Engineer: The target is a DUF3568 family protein from Planctomycetota: MDLCMKKGLCFMMPKNLLYIALLGITLFSNYGCVATLLVGGGAGAGTVAYLKGELKSTEEASIGSVWQAAHRAMKDLGFIVTNEEKNNLSAKLIAHGSEDTKIEINLESVSARLTNVKIRVGVFGNESLSRLTLERIKKHL

The starting antibody Fv, numbered sequentially along each chain, is: VH: DVQLQESGPSLVKPSQTLSLTCSVTGDSVSNNALSWIRKFPGNRLEYMGYVSILGIKYYNPSLKSRISITRDTSKNQYYLDLNSVTTEDTATYYCANEEVEYWGQGTLVTVSA VL: DIVLTQSPATLSVTPGNSVSLSCRASQSVDTFLHWYQQKSHESPRLLIKAASTLHSGIPSRFSGSGSGTDFTLSINSVETEDFGMYFCQQDKGQFYTFGGGTKLEIK

Folding the sequences together gives this model.
């Protein structure tokens, strides 16, 4: 299916167009901040949204700083961290409180100074406890 | 800023209950987790337990049957009760905030007959 | 429980010299390790949090390093006000634990 020679414009071949399209899709996928601007009304840090049982926030701190703050927040609430995964780009912790209440916190590095935070409490979500958790995280940043 | 101050008796007899108060200024007890820590003669520190901002309590297993940590939001105070004390409970007792950044000045409690 | 072992137990130093104090954890505490100074008749004072972060108001001659199980507090050019007890403390586990302390004393 290689039609390079037909019109003298080999660069019209799907390979180059596919690469540009994939690069564009990748770049557009990384523009989550645009959706945050439309929902939160501000650029970057400080935008908070609660959707489908998850509290989402962008914090002006490194993923390492937010990771530390999240652990301290669990202590504030009396939750015990039972599972954790962390690398330079993303982190996840799971903590349990009284009566098997579960808090799941997912972190994603946006930049050296910006971290996306997702908080889910229980299977169906708990907005009040999710917002308290975020408040405690922010206190420790 | 948050300030913490311990108060209570300096002398307690063996088998009695040691009761201490931590008074908080600069913030509300409902907004803070608080820890009790003691320092024995010989400079060994022991974390005794804490109460979370939700009122959930965690105690050092070595003290579990003897310790109670409570709070009173109307008085902005935390309390430590340690039952059935012995001379080995002689220590300086501290309260400290959630980050263990702010410590009270400490109160020495001696347990002797 | 996570046991923290500090060494040496006592360190004698002439002011102006530099020293390092060691804290080793019985299992990984990641960077959830903190350093405190306690002088006679005073409450402990936080020096270093999260292994390496200098606490506000602490002189820059203090520094911390390490992660996992092995941690070091360094004091560059010890001053006379630095003498006293030094404790490491971890908050990775459910219950905070302290090291046995290092006494820094004048030589």
């Amino acid at each position: 299916m290689d039609l390079c020679m037909k019109k003298g414009l080999c660069f019209m071949m799907p390979k180059n167009l596919l690469y540009i399209a994939l690069l564009g899709i990748t770049l557009f996928s990384n523009y989550g901040c645009v959706a945050t601007l439309l929902v939160g009304g501000g650029a970057g840090a400080g935008t908070v949204a609660y959707l489908k049982g998850e509290l989402k926030s962008t914090e002006e701190a490194s993923i390492g700083s937010v990771w530390q703050a999240a652990h301290r927040a669990m202590k504030d609430l009396g939750f015990i961290v039972t599972n954790e995964e962390k690398n330079n780009l993303s982190a996840k912790l799971i903590a349990h409180g009284s009566e098997d209440t579960k808090i799941e916190i997912n972190l994603e590095s946006v930049s050296a100074r910006l971290t996306n935070v997702k908080i889910r409490v229980g299977v169906f979500g708990n907005e009040s406890l999710s917002r308290l958790t975020l408040e405690r995280i922010k206190k420790h940043l | 800023d948050v300030q913490l101050q311990e108060s209570g008796p300096s002398l307690v007899k063996p088998s009695q209950t040691l009761s201490l108060t931590c008074s908080v200024t600069g913030d509300s007890v409902s907004n803070n987790a608080l820890s009790w820590i003691r320092k024995f003669p010989g400079n060994r520190l022991e974390y005794m337990g804490y109460v979370s901002i939700l009122g959930i309590k965690y105690y050092n297993p070595s003290l579990k049957s003897r310790i109670s940590i409570t709070r009173d939001t109307s008085k902005n105070q935390y309390y430590l009760d340690l039952n059935s004390v012995t001379t080995e409970d002689t220590a300086t007792y501290y309260c400290a905030n959630e980050e263990v950044e702010y410590w009270g000045q400490g109160t020495l409690v001696t347990v002797s007959a | 429980d996570i046991v923290l072992t500090q060494s040496p137990a006592t360190l004698s130093v002439t002011p102006g010299n530099s020293v390092s104090l060691s804290c080793r954890a019985s299992q990984s505490v990641d960077t959830f390790l903190h350093w405190y100074q306690q002088k006679s008749h005073e409450s402990p004072r936080l020096l270093i949090k999260a292994a390496s972060t200098l606490h506000s108001g602490i002189p820059s001659r203090f520094s911390g390093s390490g992660s996992g199980t092995d941690f070091t507090l360094s004091i560059n050019s010890v001053e006379t006000e630095d003498f006293g007890m030094y404790f490491c403390q971890q908050d990775k586990g459910q219950f905070y634990t302290f090291g046995g302390g290092t006494k820094l004393e004048i030589k």

Where does it sit?

Analyst: On a mostly helical face. The heavy chain covers target Asp76 to Ile80 and reaches Arg136, while the light chain meets target Gln68, His71, Lys75 and Glu84. All structures and binding effects here are computed, not measured.

Engineer: Would you expect glutamine in place of heavy-chain Tyr50, with proline, alanine and leucine in place of light-chain Asp30, Thr31 and Phe95, to destabilise the complex?

Analyst: No, predicted stability stays about the same. Tyr50's packing on target Gly78 and Thr31's hydrogen bond to target Gln68 both go, so neither seems indispensable.

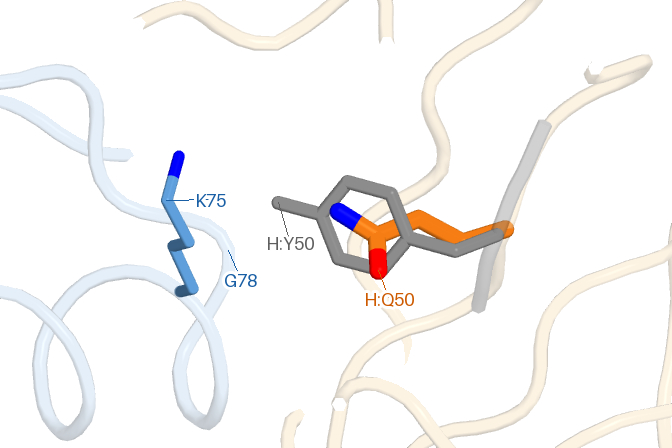
Glutamine in place of heavy-chain Tyr50 near target Lys75 and Gly78, with old side chains gray, new ones orange and target residues blue. The close-ups each come from a single predicted structure, whose polar contacts are dashed; the text follows the consensus of the predictions, so the two can differ.

Engineer: How is the bound state affected by phenylalanine, serine and leucine in place of heavy-chain Asp27, Asn32 and Ser52, plus leucine in place of light-chain Phe32?

Analyst: It is predicted to be destabilised. Leucine cannot make Ser52's hydrogen bond to the backbone of target Leu77, and Phe32's packing on target Gln68 and His71 disappears. Either loss could matter.

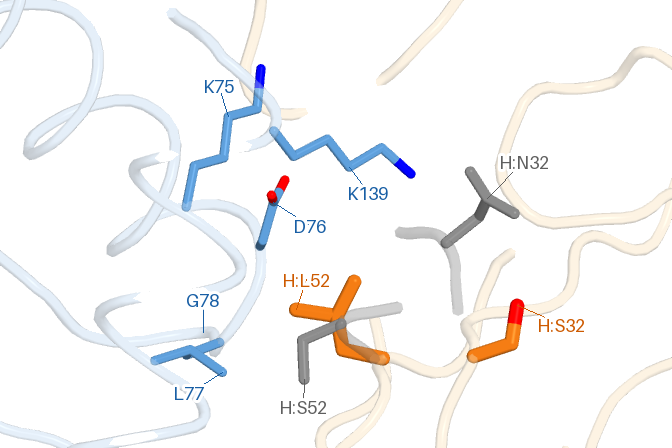
Heavy-chain Leu52 and Ser32, with target Lys75 to Gly78 and Lys139.

Engineer: With tyrosine in place of heavy-chain Leu54 and serine in place of light-chain Thr31, how does affinity compare with the baseline, our best design so far?

Analyst: Predicted affinity falls far short. Tyr54 keeps target Leu77 and adds Leu132, but heavy-chain Ile53 loses both, and Ser31 lets go of target Gln68. The ring may crowd its neighbour, though the first round tolerated similar losses.

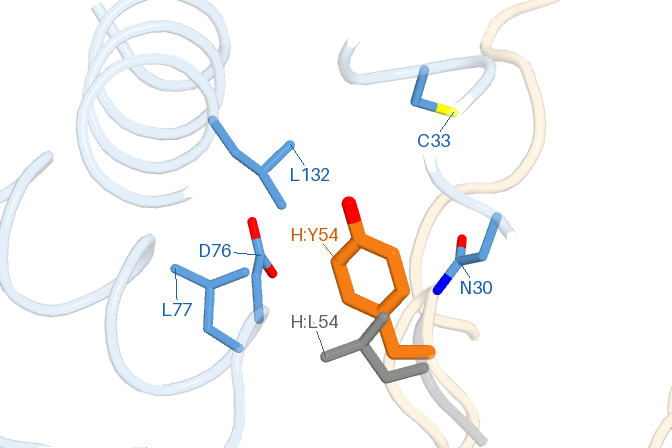
Tyrosine in place of heavy-chain Leu54 near target Leu77 and Leu132, with the old binder laid onto the new pose.

Engineer: With lysine, aspartate and leucine in place of heavy-chain Tyr58, Glu99 and Val100, and lysine in place of light-chain Thr31, is the complex more or less stable?

Analyst: About equally stable, as modelled. Lys58 still rests on target Ile80 without Tyr58's hydrogen bond to target Gly78. The shorter Asp99 only grazes target Arg72 and His140, suggesting that Glu99's contacts there are dispensable.

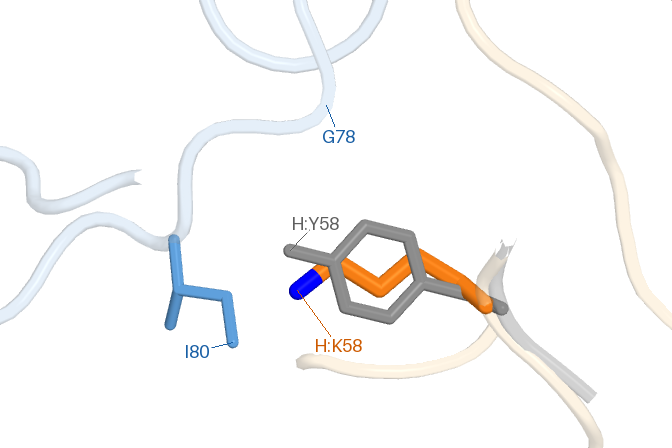
Lysine in place of heavy-chain Tyr58, near target Gly78 and Ile80.

Engineer: Would leucine in place of heavy-chain Glu98 and glutamate in place of light-chain Asp30 destabilise the complex?

Analyst: No, it is likely stabilised, and both substitutions enter the baseline. Glu98 sat near the like-charged target Asp76, where leucine now packs, plausibly relieving repulsion. The longer Glu30 reaches target Trp67 for a hydrogen bond, despite nearby target Glu84. Either may contribute.

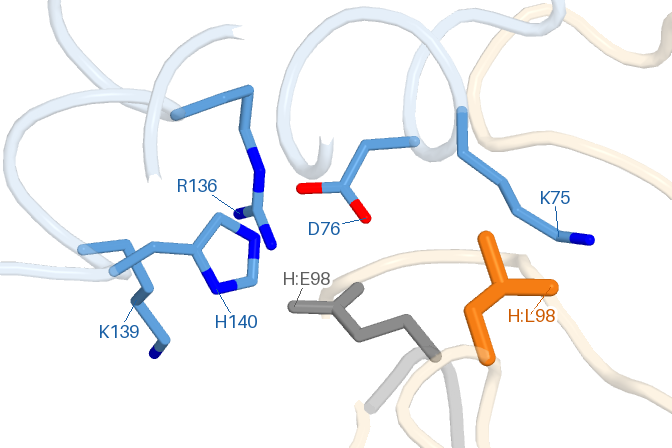
Leucine in place of heavy-chain Glu98, with target Lys75, Asp76 and Arg136.

Engineer: What happens to the bound state with serine in place of heavy-chain Ile56, and leucine, glycine and methionine in place of light-chain Phe32, Asp91 and Tyr96?

Analyst: The prediction has it destabilised. Ser56 gives up packing on target Gly78, Leu32 no longer reaches target Trp67, and Gly91 trades a salt bridge with target Arg72 for a backbone hydrogen bond to target Lys75. Smaller side chains probably cover the site less well.

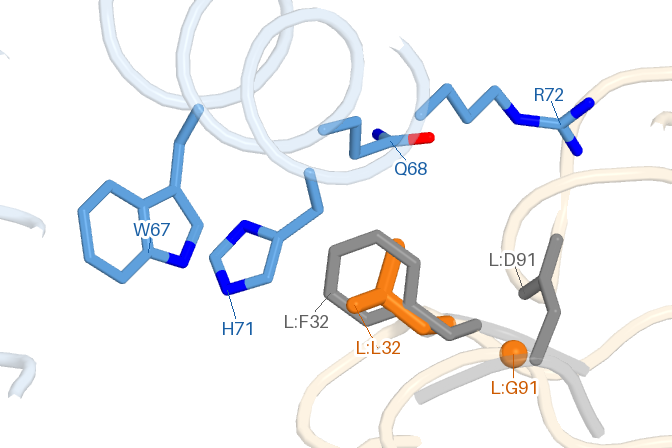
Light-chain Leu32 and Gly91, with target Trp67, Gln68, His71 and Arg72.

Engineer: How does affinity compare with arginine in place of heavy-chain Tyr50, and asparagine in place of heavy-chain Ser52, heavy-chain Tyr58 and light-chain Tyr96?

Analyst: It is predicted to fall short of the baseline. Asn52 bonds to target Asp76 instead of Leu77, Asn58 leaves target Gly78 and Ile80, and Arg50 lies against the likewise positive target Lys75. New hydrogen bonds, including Asn96's to that lysine, apparently fail to compensate.

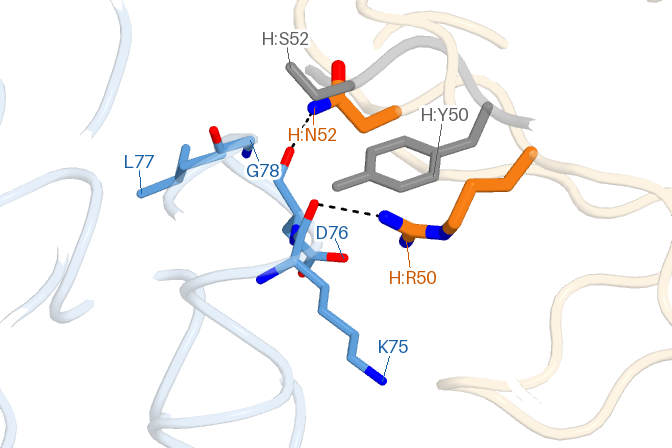
Heavy-chain Asn52 and Arg50, with target Lys75 to Gly78.

Engineer: Is the complex more or less stable with phenylalanine in place of light-chain Tyr96?

Analyst: About equally stable in the prediction. Both rings pack on target Lys75, so the hydroxyl appears unnecessary.

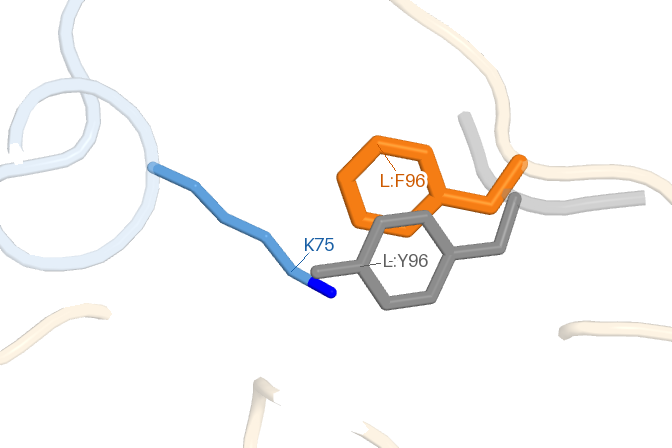
Phenylalanine in place of light-chain Tyr96, beside target Lys75.

Engineer: Would arginine and valine in place of heavy-chain Tyr50 and Ile56, with alanine and aspartate in place of light-chain Thr31 and Gln94, destabilise it?

Analyst: Yes, that is the prediction. Val56 keeps its packing, and Asp94 exchanges contact with target Ile80 for a salt bridge to target Lys75. But Arg50 may repel that lysine, and heavy-chain Leu98 and light-chain Glu30 lose their contacts with target Asp76 and Trp67.

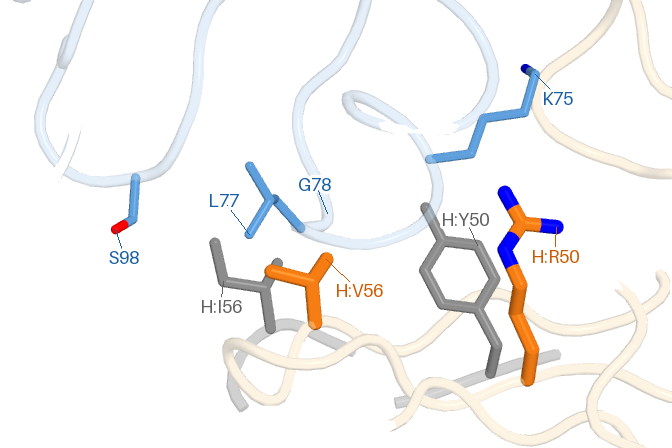
Heavy-chain Val56 and Arg50, with target Lys75, Leu77, Gly78 and Ser98.

Engineer: How does threonine in place of light-chain Ala50 affect the bound state?

Analyst: It is essentially unaltered in the model. Threonine packs on target Gln68, which alanine only brushed, but that seems to add little.

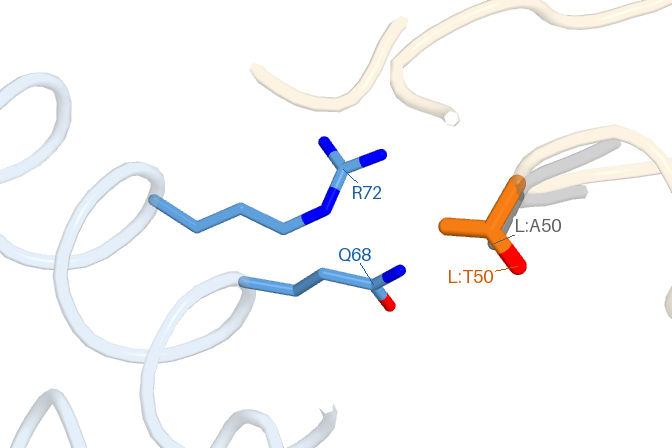
Threonine in place of light-chain Ala50, near target Gln68 and Arg72.

Engineer: How does leucine in place of heavy-chain Tyr58 compare in affinity?

Analyst: It is predicted to outperform the baseline, and is carried forward. Leucine keeps the packing on target Gly78 and Ile80 while dropping the hydrogen bond. A compact hydrophobic side chain may simply fit better.

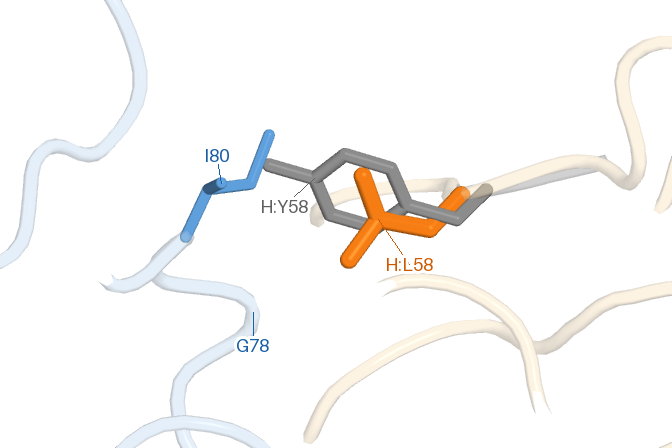
Leucine in place of heavy-chain Tyr58, with target Gly78 and Ile80.

Engineer: Is the complex more or less stable with asparagine in place of heavy-chain Ser52 and glutamate in place of light-chain Lys92?

Analyst: Far less stable, as predicted, with no reliable pose. Ser52 bonded to target Leu77, and Lys92 to target His71 and Glu84. Reversing that charge could turn the Glu84 salt bridge into repulsion, but the new contacts are unknown.

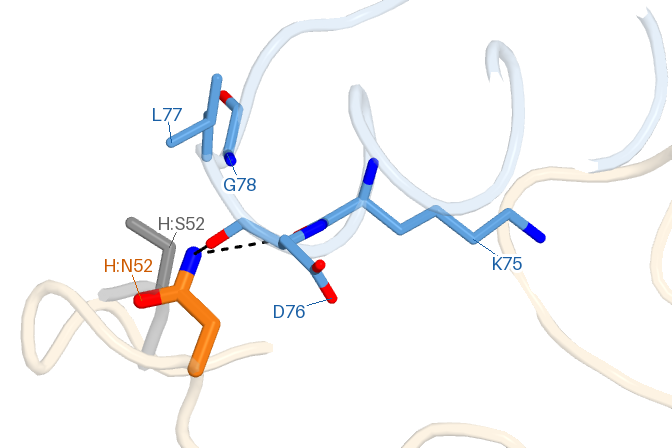
Asparagine in place of heavy-chain Ser52, with target Lys75 to Gly78.

Engineer: Would glutamate in place of heavy-chain Asn31, with leucine, proline and phenylalanine in place of light-chain Thr31, Phe95 and Tyr96, destabilise the complex?

Analyst: No, it is likely stabilised, and all four join the baseline. Asn31 hydrogen-bonded to target Arg136, whereas Glu31 forms salt bridges with it and target Lys139. Leu31 packs on target Gln68 instead of bonding to it, Pro95 makes no steady contact, and Phe96 stays on target Lys75. Charge pairing is a plausible cause, though this round cannot isolate it.

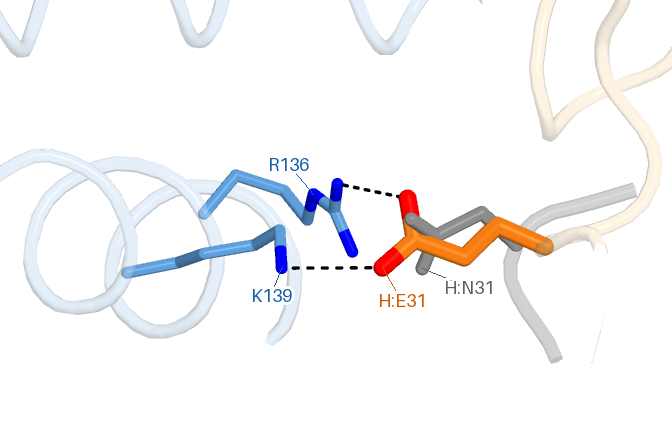
Glutamate in place of heavy-chain Asn31, with target Arg136 and Lys139.

Engineer: What becomes of the bound state with arginine, asparagine and threonine in place of heavy-chain Ser30, Ser52 and Lys57, and lysine in place of light-chain Gly93?

Analyst: It is predicted to be greatly destabilised. Only position 52 touches the target, with asparagine bonding to target Lys75 and Asp76 instead of Leu77. Heavy-chain Tyr50 and Leu54 also lose contacts, suggesting a displaced CDR-H2 loop.

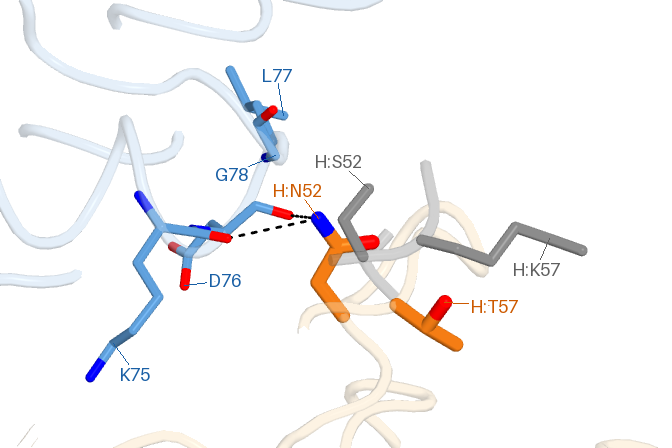
Heavy-chain Asn52 and Thr57, with target Lys75 to Gly78.

Engineer: How does affinity compare with glutamate in place of both heavy-chain Ser52 and light-chain Lys92?

Analyst: Predicted affinity falls far below the baseline, and the pose is uncertain. Serine's backbone partner and lysine's salt bridge are presumably lost, and the new acids could repel target Asp76 and Glu84.

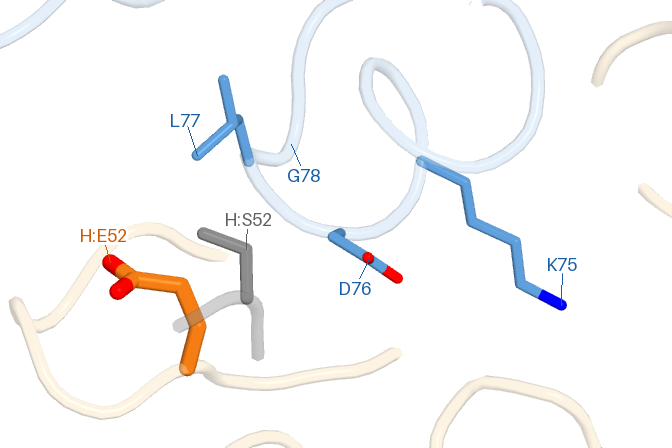
Glutamate in place of heavy-chain Ser52 near target Lys75 to Gly78, with the variant laid onto the earlier pose.

Engineer: Is the complex more or less stable with lysine, phenylalanine and methionine in place of heavy-chain Ser52, Leu54 and Leu98, and serine in place of light-chain Asp91?

Analyst: Much less stable by prediction, with no dependable pose. Larger side chains may not fit against target Leu77, and serine cannot keep Asp91's salt bridge, which in this baseline is with target Lys75.

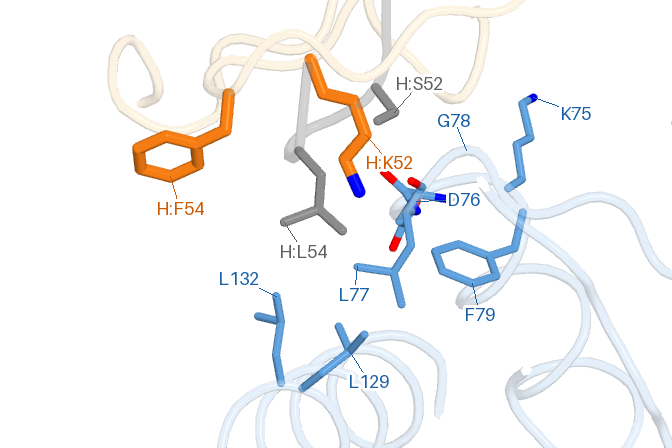
Heavy-chain Lys52 and Phe54 near target Asp76, Leu77 and Leu132, with the variant laid onto the earlier pose.

Engineer: Would phenylalanine in place of light-chain His55 destabilise the complex?

Analyst: No, stability likely stays the same. Neither residue makes steady contact with the target.

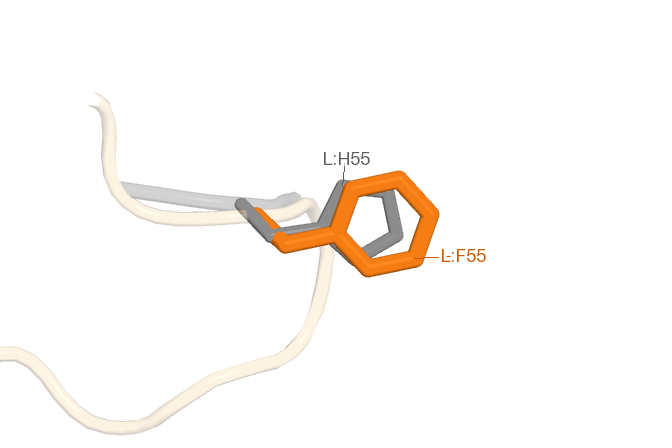
Phenylalanine in place of light-chain His55, with no target residue close enough to draw.

Engineer: Which design is best overall?

Analyst: The one with heavy-chain Glu31, Leu58 and Leu98 and light-chain Glu30, Leu31, Pro95 and Phe96, predicted to bind far better than the start: VH: DVQLQESGPSLVKPSQTLSLTCSVTGDSVSENALSWIRKFPGNRLEYMGYVSILGIKLYNPSLKSRISITRDTSKNQYYLDLNSVTTEDTATYYCANLEVEYWGQGTLVTVSA VL: DIVLTQSPATLSVTPGNSVSLSCRASQSVELFLHWYQQKSHESPRLLIKAASTLHSGIPSRFSGSGSGTDFTLSINSVETEDFGMYFCQQDKGQPFTFGGGTKLEIK

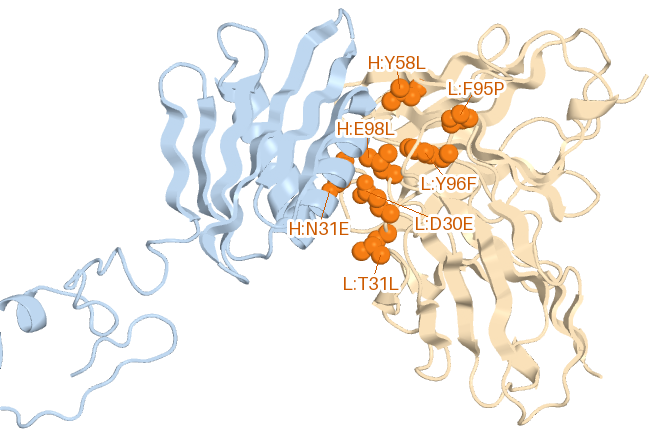
The final complex, with the target pale blue, the binder pale orange and changed side chains as orange spheres.

Engineer: What does this target want from a binder?

Analyst: The predictions favour hydrophobic heavy-chain residues at 53, 54, 56, 58 and 98 over target Asp76 to Ile80, around a small Ser52 bonded to the target backbone. They favour opposite charges, pairing heavy-chain Glu31 with target Arg136 and Lys139, light-chain Asp91 with target Lys75, and light-chain Lys92 with target Glu84. Light-chain rings at 32 and 96 suit target His71 and Lys75.

They argue against anything larger at heavy-chain 52, arginine at heavy-chain 50, rings at heavy-chain 54, leucine at light-chain 32 and glutamate at light-chain 92. Each of those came with other substitutions, so its individual cost remains an inference.